Q: The target is a tRNA synthetase RNA-binding protein from Betaproteobacteria: MSKARLAAGADDDKVRLDKWLWAARFYKTRQLAHEALELGRVLVGGERVKGSRVAKEGDQLLIRIERLEYKVTILALATQRRPAREAQLLYSESAESVTAREHQIALQKAEHASYPHGDGRPTKKARRDISRFKDSW

The starting binder is a nanobody, numbered sequentially along its chain: EVQLVESGGGLVQPGGSLRLSCAASGFDMNYHFMSWVRQAPGKGLEWVATILPVGDFTDYVDSVKGRFTISRDNAKKSLYLQMNSLRAEDTAVYYCAKTNYVTGRVYSRGQGTLVTVSS

Structure prediction before any mutation:
């Protein structure tokens, strides 16, 4: 867990949403997060926004990465990329959102399990996509 | 305007208990970490405890773990600190704070409430 570090200065935490998405580990780089915003893969309150949009605590995001969706609410701002445990503290996600995503992952695994034996191993891309999103970088 | 008003401080003997309260206004507590921080005489601010706006995550400085319990009531816009097994080194002005727990930033704090632990 984060060690407490007290700092003065209440208003220094303005941060662009592309930087926040990168700090929260939804995207590997800030440029990827910026592109996702410009392409409408991240919605704020159900609407497309520009990549320059400033993140606010309480923003409700729909984040689409590959076939997976994350419905999250921003709880805290950050200017640095956080370790995975700390990144999860930057937002809350509803149980419905987590359940829906876990169900989608299970469906993808069921598709792979129906391949014939002897040559039907999971594709490296499918495992890499899940790993890239959740693993530390 | 963010306002935080602490109460419940006082003089207590070592081993005693106090419950601090904080009335919050001017922001939506549902979206903010809330913390207790303290300042002992002649020292800087020390973080004591933090609670998430949702879920059951709490965290404490090691010196108070097992003795202090942070809680919140968002409907009453209130934050609490139950302090048990108080020690002389807990003597400080205690502040309720709106914080970013991940970065350690303190956005706002109140005027504080004095807790004195002395025989």
């Amino acid at each position: 867990m984060s060690k407490a570090r007290l700092a003065a200065g209440a208003d220094d935490d303005k941060v662009r949403l592309d930087k926040w998405l990168w700090a929260a580990r939804f995207y590997k780089t800030r440029q990827l997060a910026h592109e996702a915003l410009e392409l409408g893969r991240v919605l704020v309150g159900g609407e497309r926004v520009k990549g320059s949009r400033v993140a606010k605590e309480g923003d409700q995001l729909l984040i689409r990465i590959e076939r997976l969706e994350y419905k999250v609410t921003i709880l805290a701002l950050a200017t640095q990329r956080r370790p995975a445990r700390e990144a999860q503290l930057l937002y809350s996600e509803s149980a419905e959102s987590v359940t829906a995503r876990e169900h989608q992952i299970a469906l993808q695994k069921a598709e792979h399990a129906s391949y014939p034996h002897g040559d039907g191993r999971p594709t490296k891309k499918a495992r890499r996509d899940i790993s890239r999103f959740k693993d530390s970088w | 305007e963010v306002q935080l008003v602490e109460s419940g401080g006082g003089l207590v003997q070592p081993g005693g208990s106090l419950r601090l309260s904080c009335a919050a206004s001017g922001f939506d507590m549902n979206y903010h970490f809330m913390s207790w921080v303290r300042q002992a005489p002649g020292k800087g601010l020390e973080w004591v405890a933090t609670i998430l706006p949702v879920g059951d995550f709490t965290d404490y400085v090691d010196s108070v773990k097992g003795r202090f319990t942070i809680s919140r009531d968002n409907a009453k816009k209130s934050l609490y600190l139950q302090m048990n097994s108080l020690r002389a080194e807990d003597t400080a002005v205690y502040y309720c704070a709106k914080t970013n727990y991940v970065t350690g930033r303190v956005y706002s704090r109140g005027q504080g409430t004095l807790v004195t632990v002395s025989s």

A: Every structure and outcome here is a computed prediction, with no laboratory measurement behind it.

Q: Is the V102->F variant predicted to improve on the starting binder?

A: Yes, it is an improvement, and it becomes the parent sequence. With valine at this CDR3 position, the binder has no reliable placement on the target. Phenylalanine settles against target A76, L89 and L90, which suggests that its larger ring covers a hydrophobic patch that valine cannot fill.

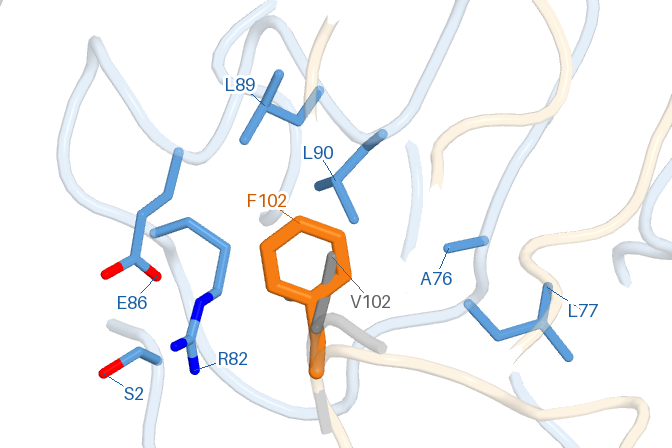
V102->F is shown near target A76, L89 and L90, with the old side chain gray, the new one orange and target residues blue. Each close-up shows one of several predicted models, with close polar atoms joined by dashes; only those that persist from model to model count as bonds in the text.

Q: What does F33->H + Y107->M do to binding?

A: It severely impairs predicted binding. In the parent sequence, F33 of CDR1 rests on target A76, while Y107 of CDR3 hydrogen-bonds to target D13 and E57. The variant cannot be placed with confidence. Histidine is more polar than phenylalanine and methionine lacks tyrosine's hydroxyl, so either mutation could be responsible.

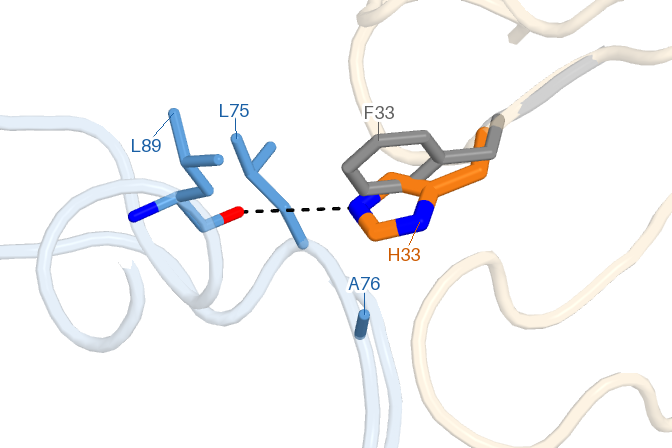
F33->H is shown with target L75, A76 and L89.

Q: Good or bad for binding: F102->W + R105->N?

A: Very bad, by the prediction. Binder F102 had covered the hydrophobic patch and R105 had leaned on target D13, but now no dependable complex emerges. Tryptophan may be too bulky, or asparagine may be too short and lack the charge for this acidic stretch.

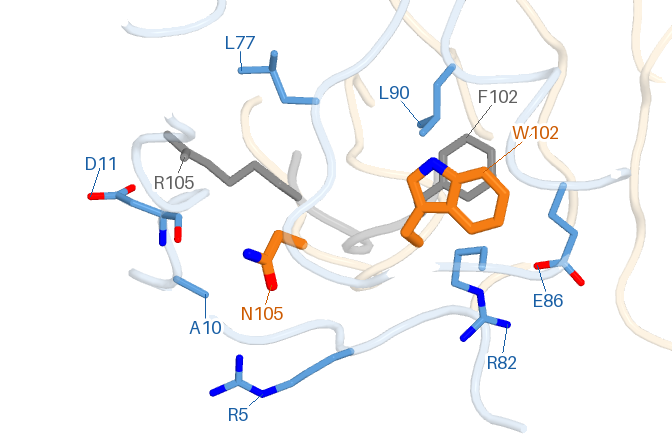
F102->W + R105->N is shown with target A10, D11, R82, E86 and L90.

Q: Would F102->P hurt the binder's grip on the target?

A: Yes, it is expected to weaken binding greatly. The ring that met target A76, L89 and L90 is gone, and the binder's position becomes uncertain. Like valine, proline offers less hydrophobic surface, and it may also distort CDR3.

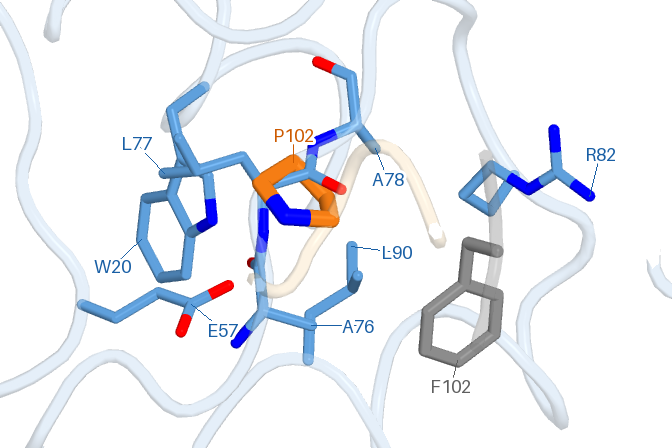
F102->P is laid onto the parent sequence's pose near target A76, L77 and L90.

Q: Is Y107->P worth synthesizing if my goal is tighter binding?

A: No, it is predicted to bind far worse. Binder Y107 lay against target E57 and hydrogen-bonded to both it and D13, whereas the variant finds no convincing fit. Proline cannot make those side-chain bonds, and its rigid backbone may reshape the loop.

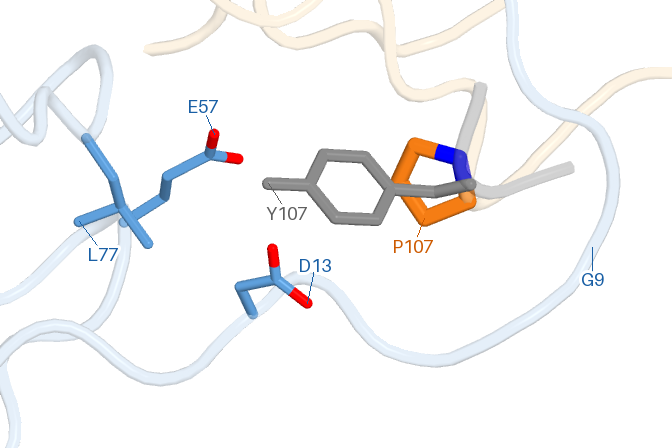
Y107->P is shown with target D13, E57 and L77.

Q: Would Y31->M + R105->K bind less well than the parent sequence?

A: No, it is predicted to bind far better, and both mutations join the parent sequence. In CDR1, Y31 touched target T73, while M31 lies on target L75, a natural partner for a flexible nonpolar chain. Binder position 105 shifts from target D13 to A10 and D12. Elsewhere, binder V54 reaches target L75 and binder Y107 gains a hydrogen bond to target D12. The credit cannot be divided between the mutations.

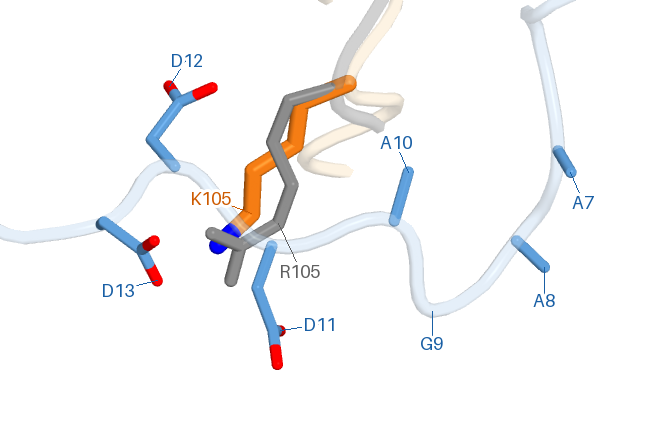
R105->K is shown with target A10, D12 and D13.

Q: Is D59->S predicted to improve on the parent sequence?

A: No, it is a large step backward. D59 in CDR2 only grazes target M1, and serine makes no lasting contact, so the local contacts do not explain the drop. Binder K105 gains a salt bridge to target D12 but leaves A10, and binder L52 and V54 both come off target L75. The aspartate may help position CDR2 indirectly.

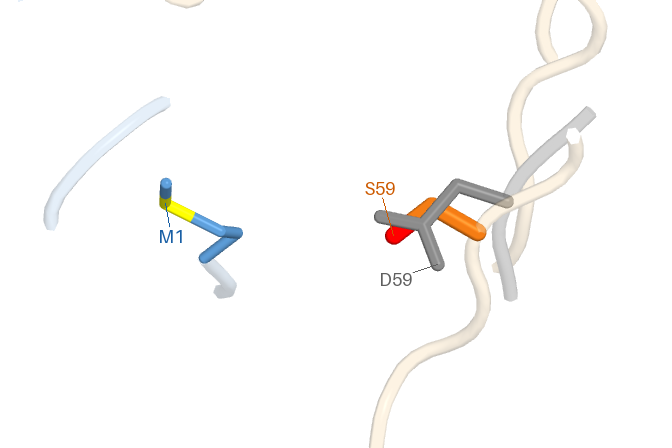
D59->S is shown with target M1.

Q: Explain what H32->Y + N100->R + Y101->F does to binding.

A: It sharply impairs modelled binding. Binder H32 only brushed target E57, but binder N100 hydrogen-bonded to target D12 and the L77 backbone, and binder Y101 rested on target M1. The variant has no trustworthy bound arrangement. A long arginine may not fit where asparagine bonded, though the other mutations could also contribute.

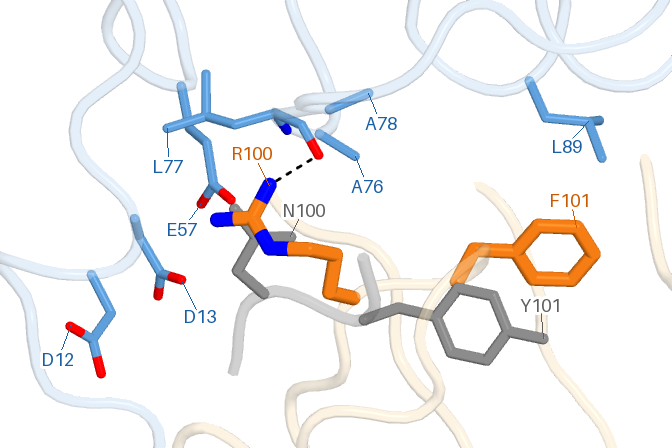
N100->R + Y101->F is shown with target D12, E57 and L77.

Q: Is Y101->L + T103->N good or bad for binding?

A: Bad, with a large predicted loss. In the parent sequence, Y101 contacts target M1, and T103 sits against target D12 and hydrogen-bonds to it. The variant no longer docks reliably. Losing the aromatic ring or changing the reach of the hydrogen-bonding group could each unsettle CDR3.

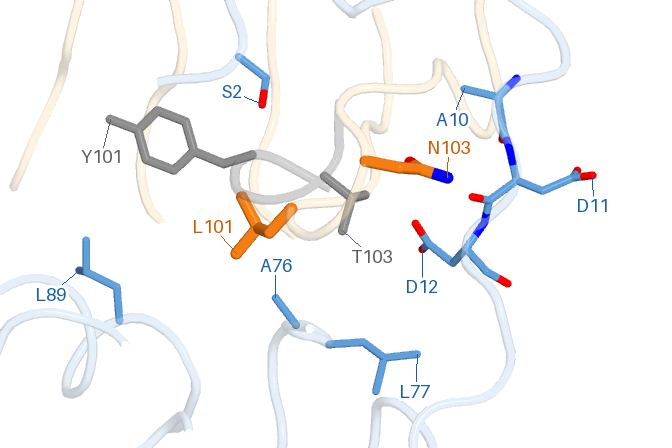
Y101->L + T103->N is laid onto the parent sequence's pose near target S2, D11 and D12.

Q: Would V54->T loosen the binder's grip?

A: Yes, predicted binding weakens. V54 in CDR2 touches target L75, while threonine keeps no stable contact. Binder L52 also loses target L75, and binder Y107 stops packing against target E57. The two side chains are similar in shape, so a hydroxyl replacing a methyl beside a leucine is a plausible cause.

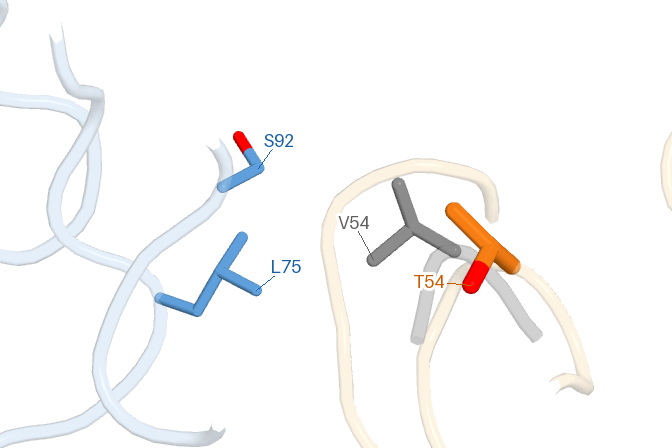
V54->T is shown with target L75 and S92.

Q: For tighter binding, is D59->R + Y101->F worth making?

A: No, its computed binding is far worse. Binder D59 skimmed target M1 and binder Y101 lay against it, but neither replacement holds a contact. Binder F33 also loses target L89, and binder L52 and V54 lose target L75. The L75 losses echo D59->S, although the missing tyrosine hydroxyl may matter too.

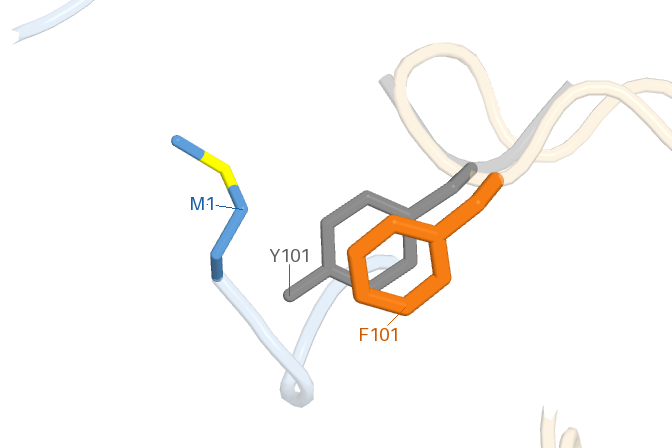
Y101->F is shown with target M1.

Q: Would L52->P + V106->I bind the target less well?

A: Yes, less well in the prediction. Binder position 52 trades target L75 for L89, and binder P53 picks up L75 as V54 lets go. Binder I106 packs against target L6, which valine scarcely reached, while binder K105 exchanges packing on target D12 for a salt bridge with D13. Proline may rearrange CDR2 at a cost the new contacts do not repay.

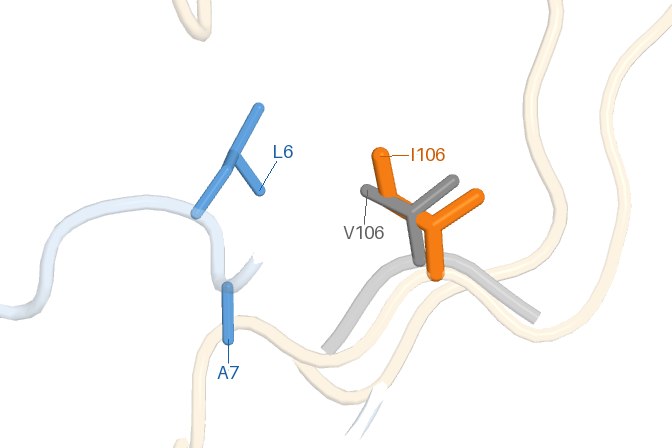
V106->I is shown with target L6 and A7.

Q: Is M34->L + G55->K + K105->R predicted to be an improvement?

A: Yes, and all three mutations carry forward. Binder G55 had no regular partner, whereas K55 lies along target L89 and hydrogen-bonds to the backbone of Q88 and Y91. Binder R105 keeps lysine's contacts with target A10 and D12, adding packing on D11, hydrogen bonds to the A10 and D11 backbone, and a salt bridge with D12. Binder position 34 stays off the interface.

Framework L45 also gains target L6, while binder V54 loses target L75 and binder Y107 loses its bond to target D12. The two long basic side chains probably supply the gain, but neither is tested alone.

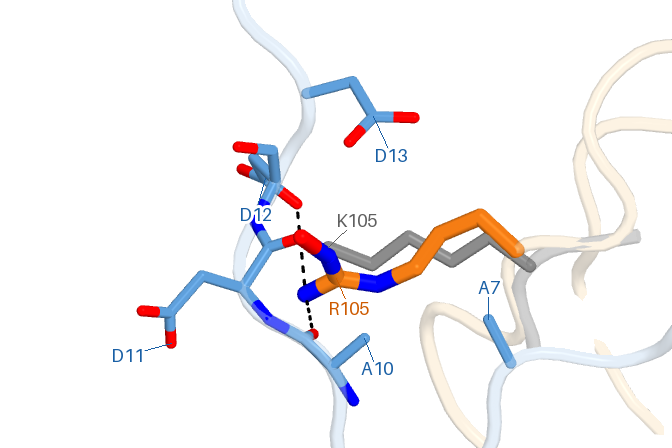
K105->R is shown with target A10, D11 and D12.

Q: What does L52->V + F102->W do to binding?

A: It greatly impairs predicted binding. Binder L52 spanned target L75 and L89, while the shorter valine hardly reaches L75. Binder W102 retains phenylalanine's contacts with target A76, R82, L89 and L90 but loses E86. Both variants containing W102 fare badly, yet each has a second mutation, so tryptophan's share is uncertain.

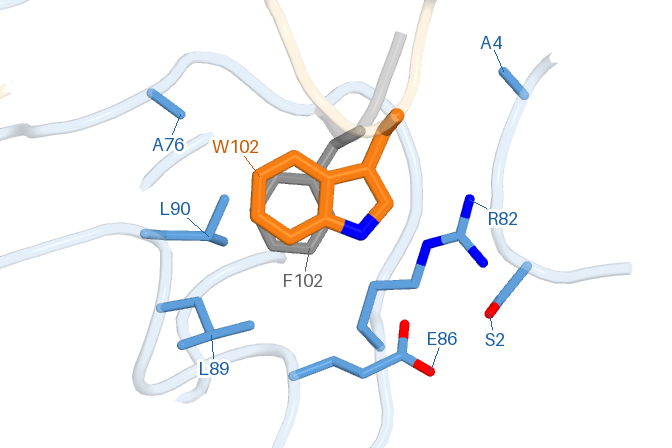
F102->W is shown with target A76, R82, E86, L89 and L90.

Q: Good or bad for binding: M31->Y + P53->G + V106->I?

A: Neither: predicted binding is about the same, and the parent sequence stays. Binder Y31 meets target L75 as methionine did, and binder position 53 has no persistent contact either way. Binder I106 turns faint contacts into packing on target L6 and a backbone hydrogen bond with A7, while binder R105 stops packing on target D11. These mutations may be tolerated individually or may offset one another.

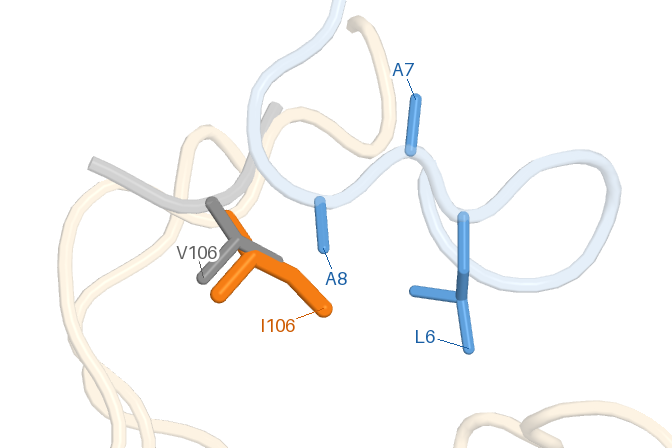
V106->I is shown with target L6, A7 and A8.

Q: Would F33->V + G104->M hurt the binder's grip?

A: Yes, it is expected to weaken binding drastically. Binder F33 covered target A76 and L89, and binder G104 made a backbone-to-backbone hydrogen bond with target A7. No clear binding mode remains. Valine may leave a gap, or methionine may crowd a spot that suits only glycine.

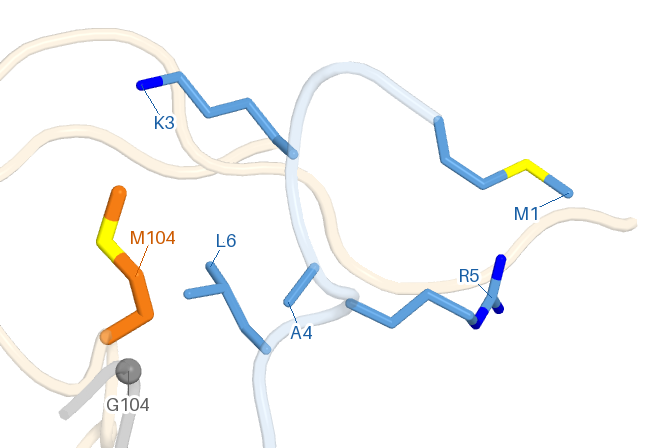
G104->M is shown with target A4, R5 and L6.

Q: Which variant is best overall?

A: The best carries Y31->M + M34->L + G55->K + V102->F, with position 105 back at its starting arginine. It is predicted to bind far better than the starting binder, through a confidently modelled interface.

Its sequence is: EVQLVESGGGLVQPGGSLRLSCAASGFDMNMHFLSWVRQAPGKGLEWVATILPVKDFTDYVDSVKGRFTISRDNAKKSLYLQMNSLRAEDTAVYYCAKTNYFTGRVYSRGQGTLVTVSS

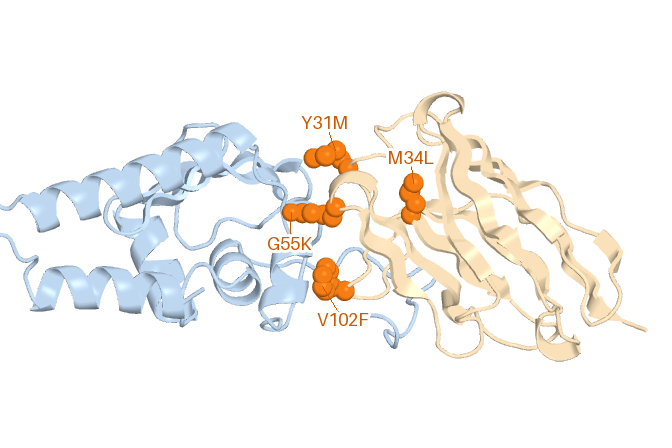
The whole final complex is shown with the target pale blue, the binder pale orange and side chains that differ from the start as orange spheres.

Q: What does this target want from a binder?

A: The predictions favor hydrophobic cover for target L75, A76, L89 and L90. Phenylalanine at binder position 102 has the clearest support, backed by aromatic F33 and F57, aliphatic L52, and methionine or possibly tyrosine at 31. Nonpolar framework residues V37, L45 and W47 gather around target L6.

Around that core, they favor long basic side chains on the binder: K55 for the backbone of target Q88 and Y91, and arginine or lysine at 105 for the acidic loop around target D12. Binder N100, Y101 and G104 hydrogen-bond to the target backbone at L77, S2 and A7, respectively. Binder Y107 bonds to target E57, and binder D62 pairs with target K3.

In the binder, the predictions argue against proline at 102 or 107, valine at 102, threonine at 54, and replacing D59, despite its minimal contact. Shrinking F33 or L52 and enlarging N100, F102 or G104 also look risky, though that evidence comes only from combined mutations.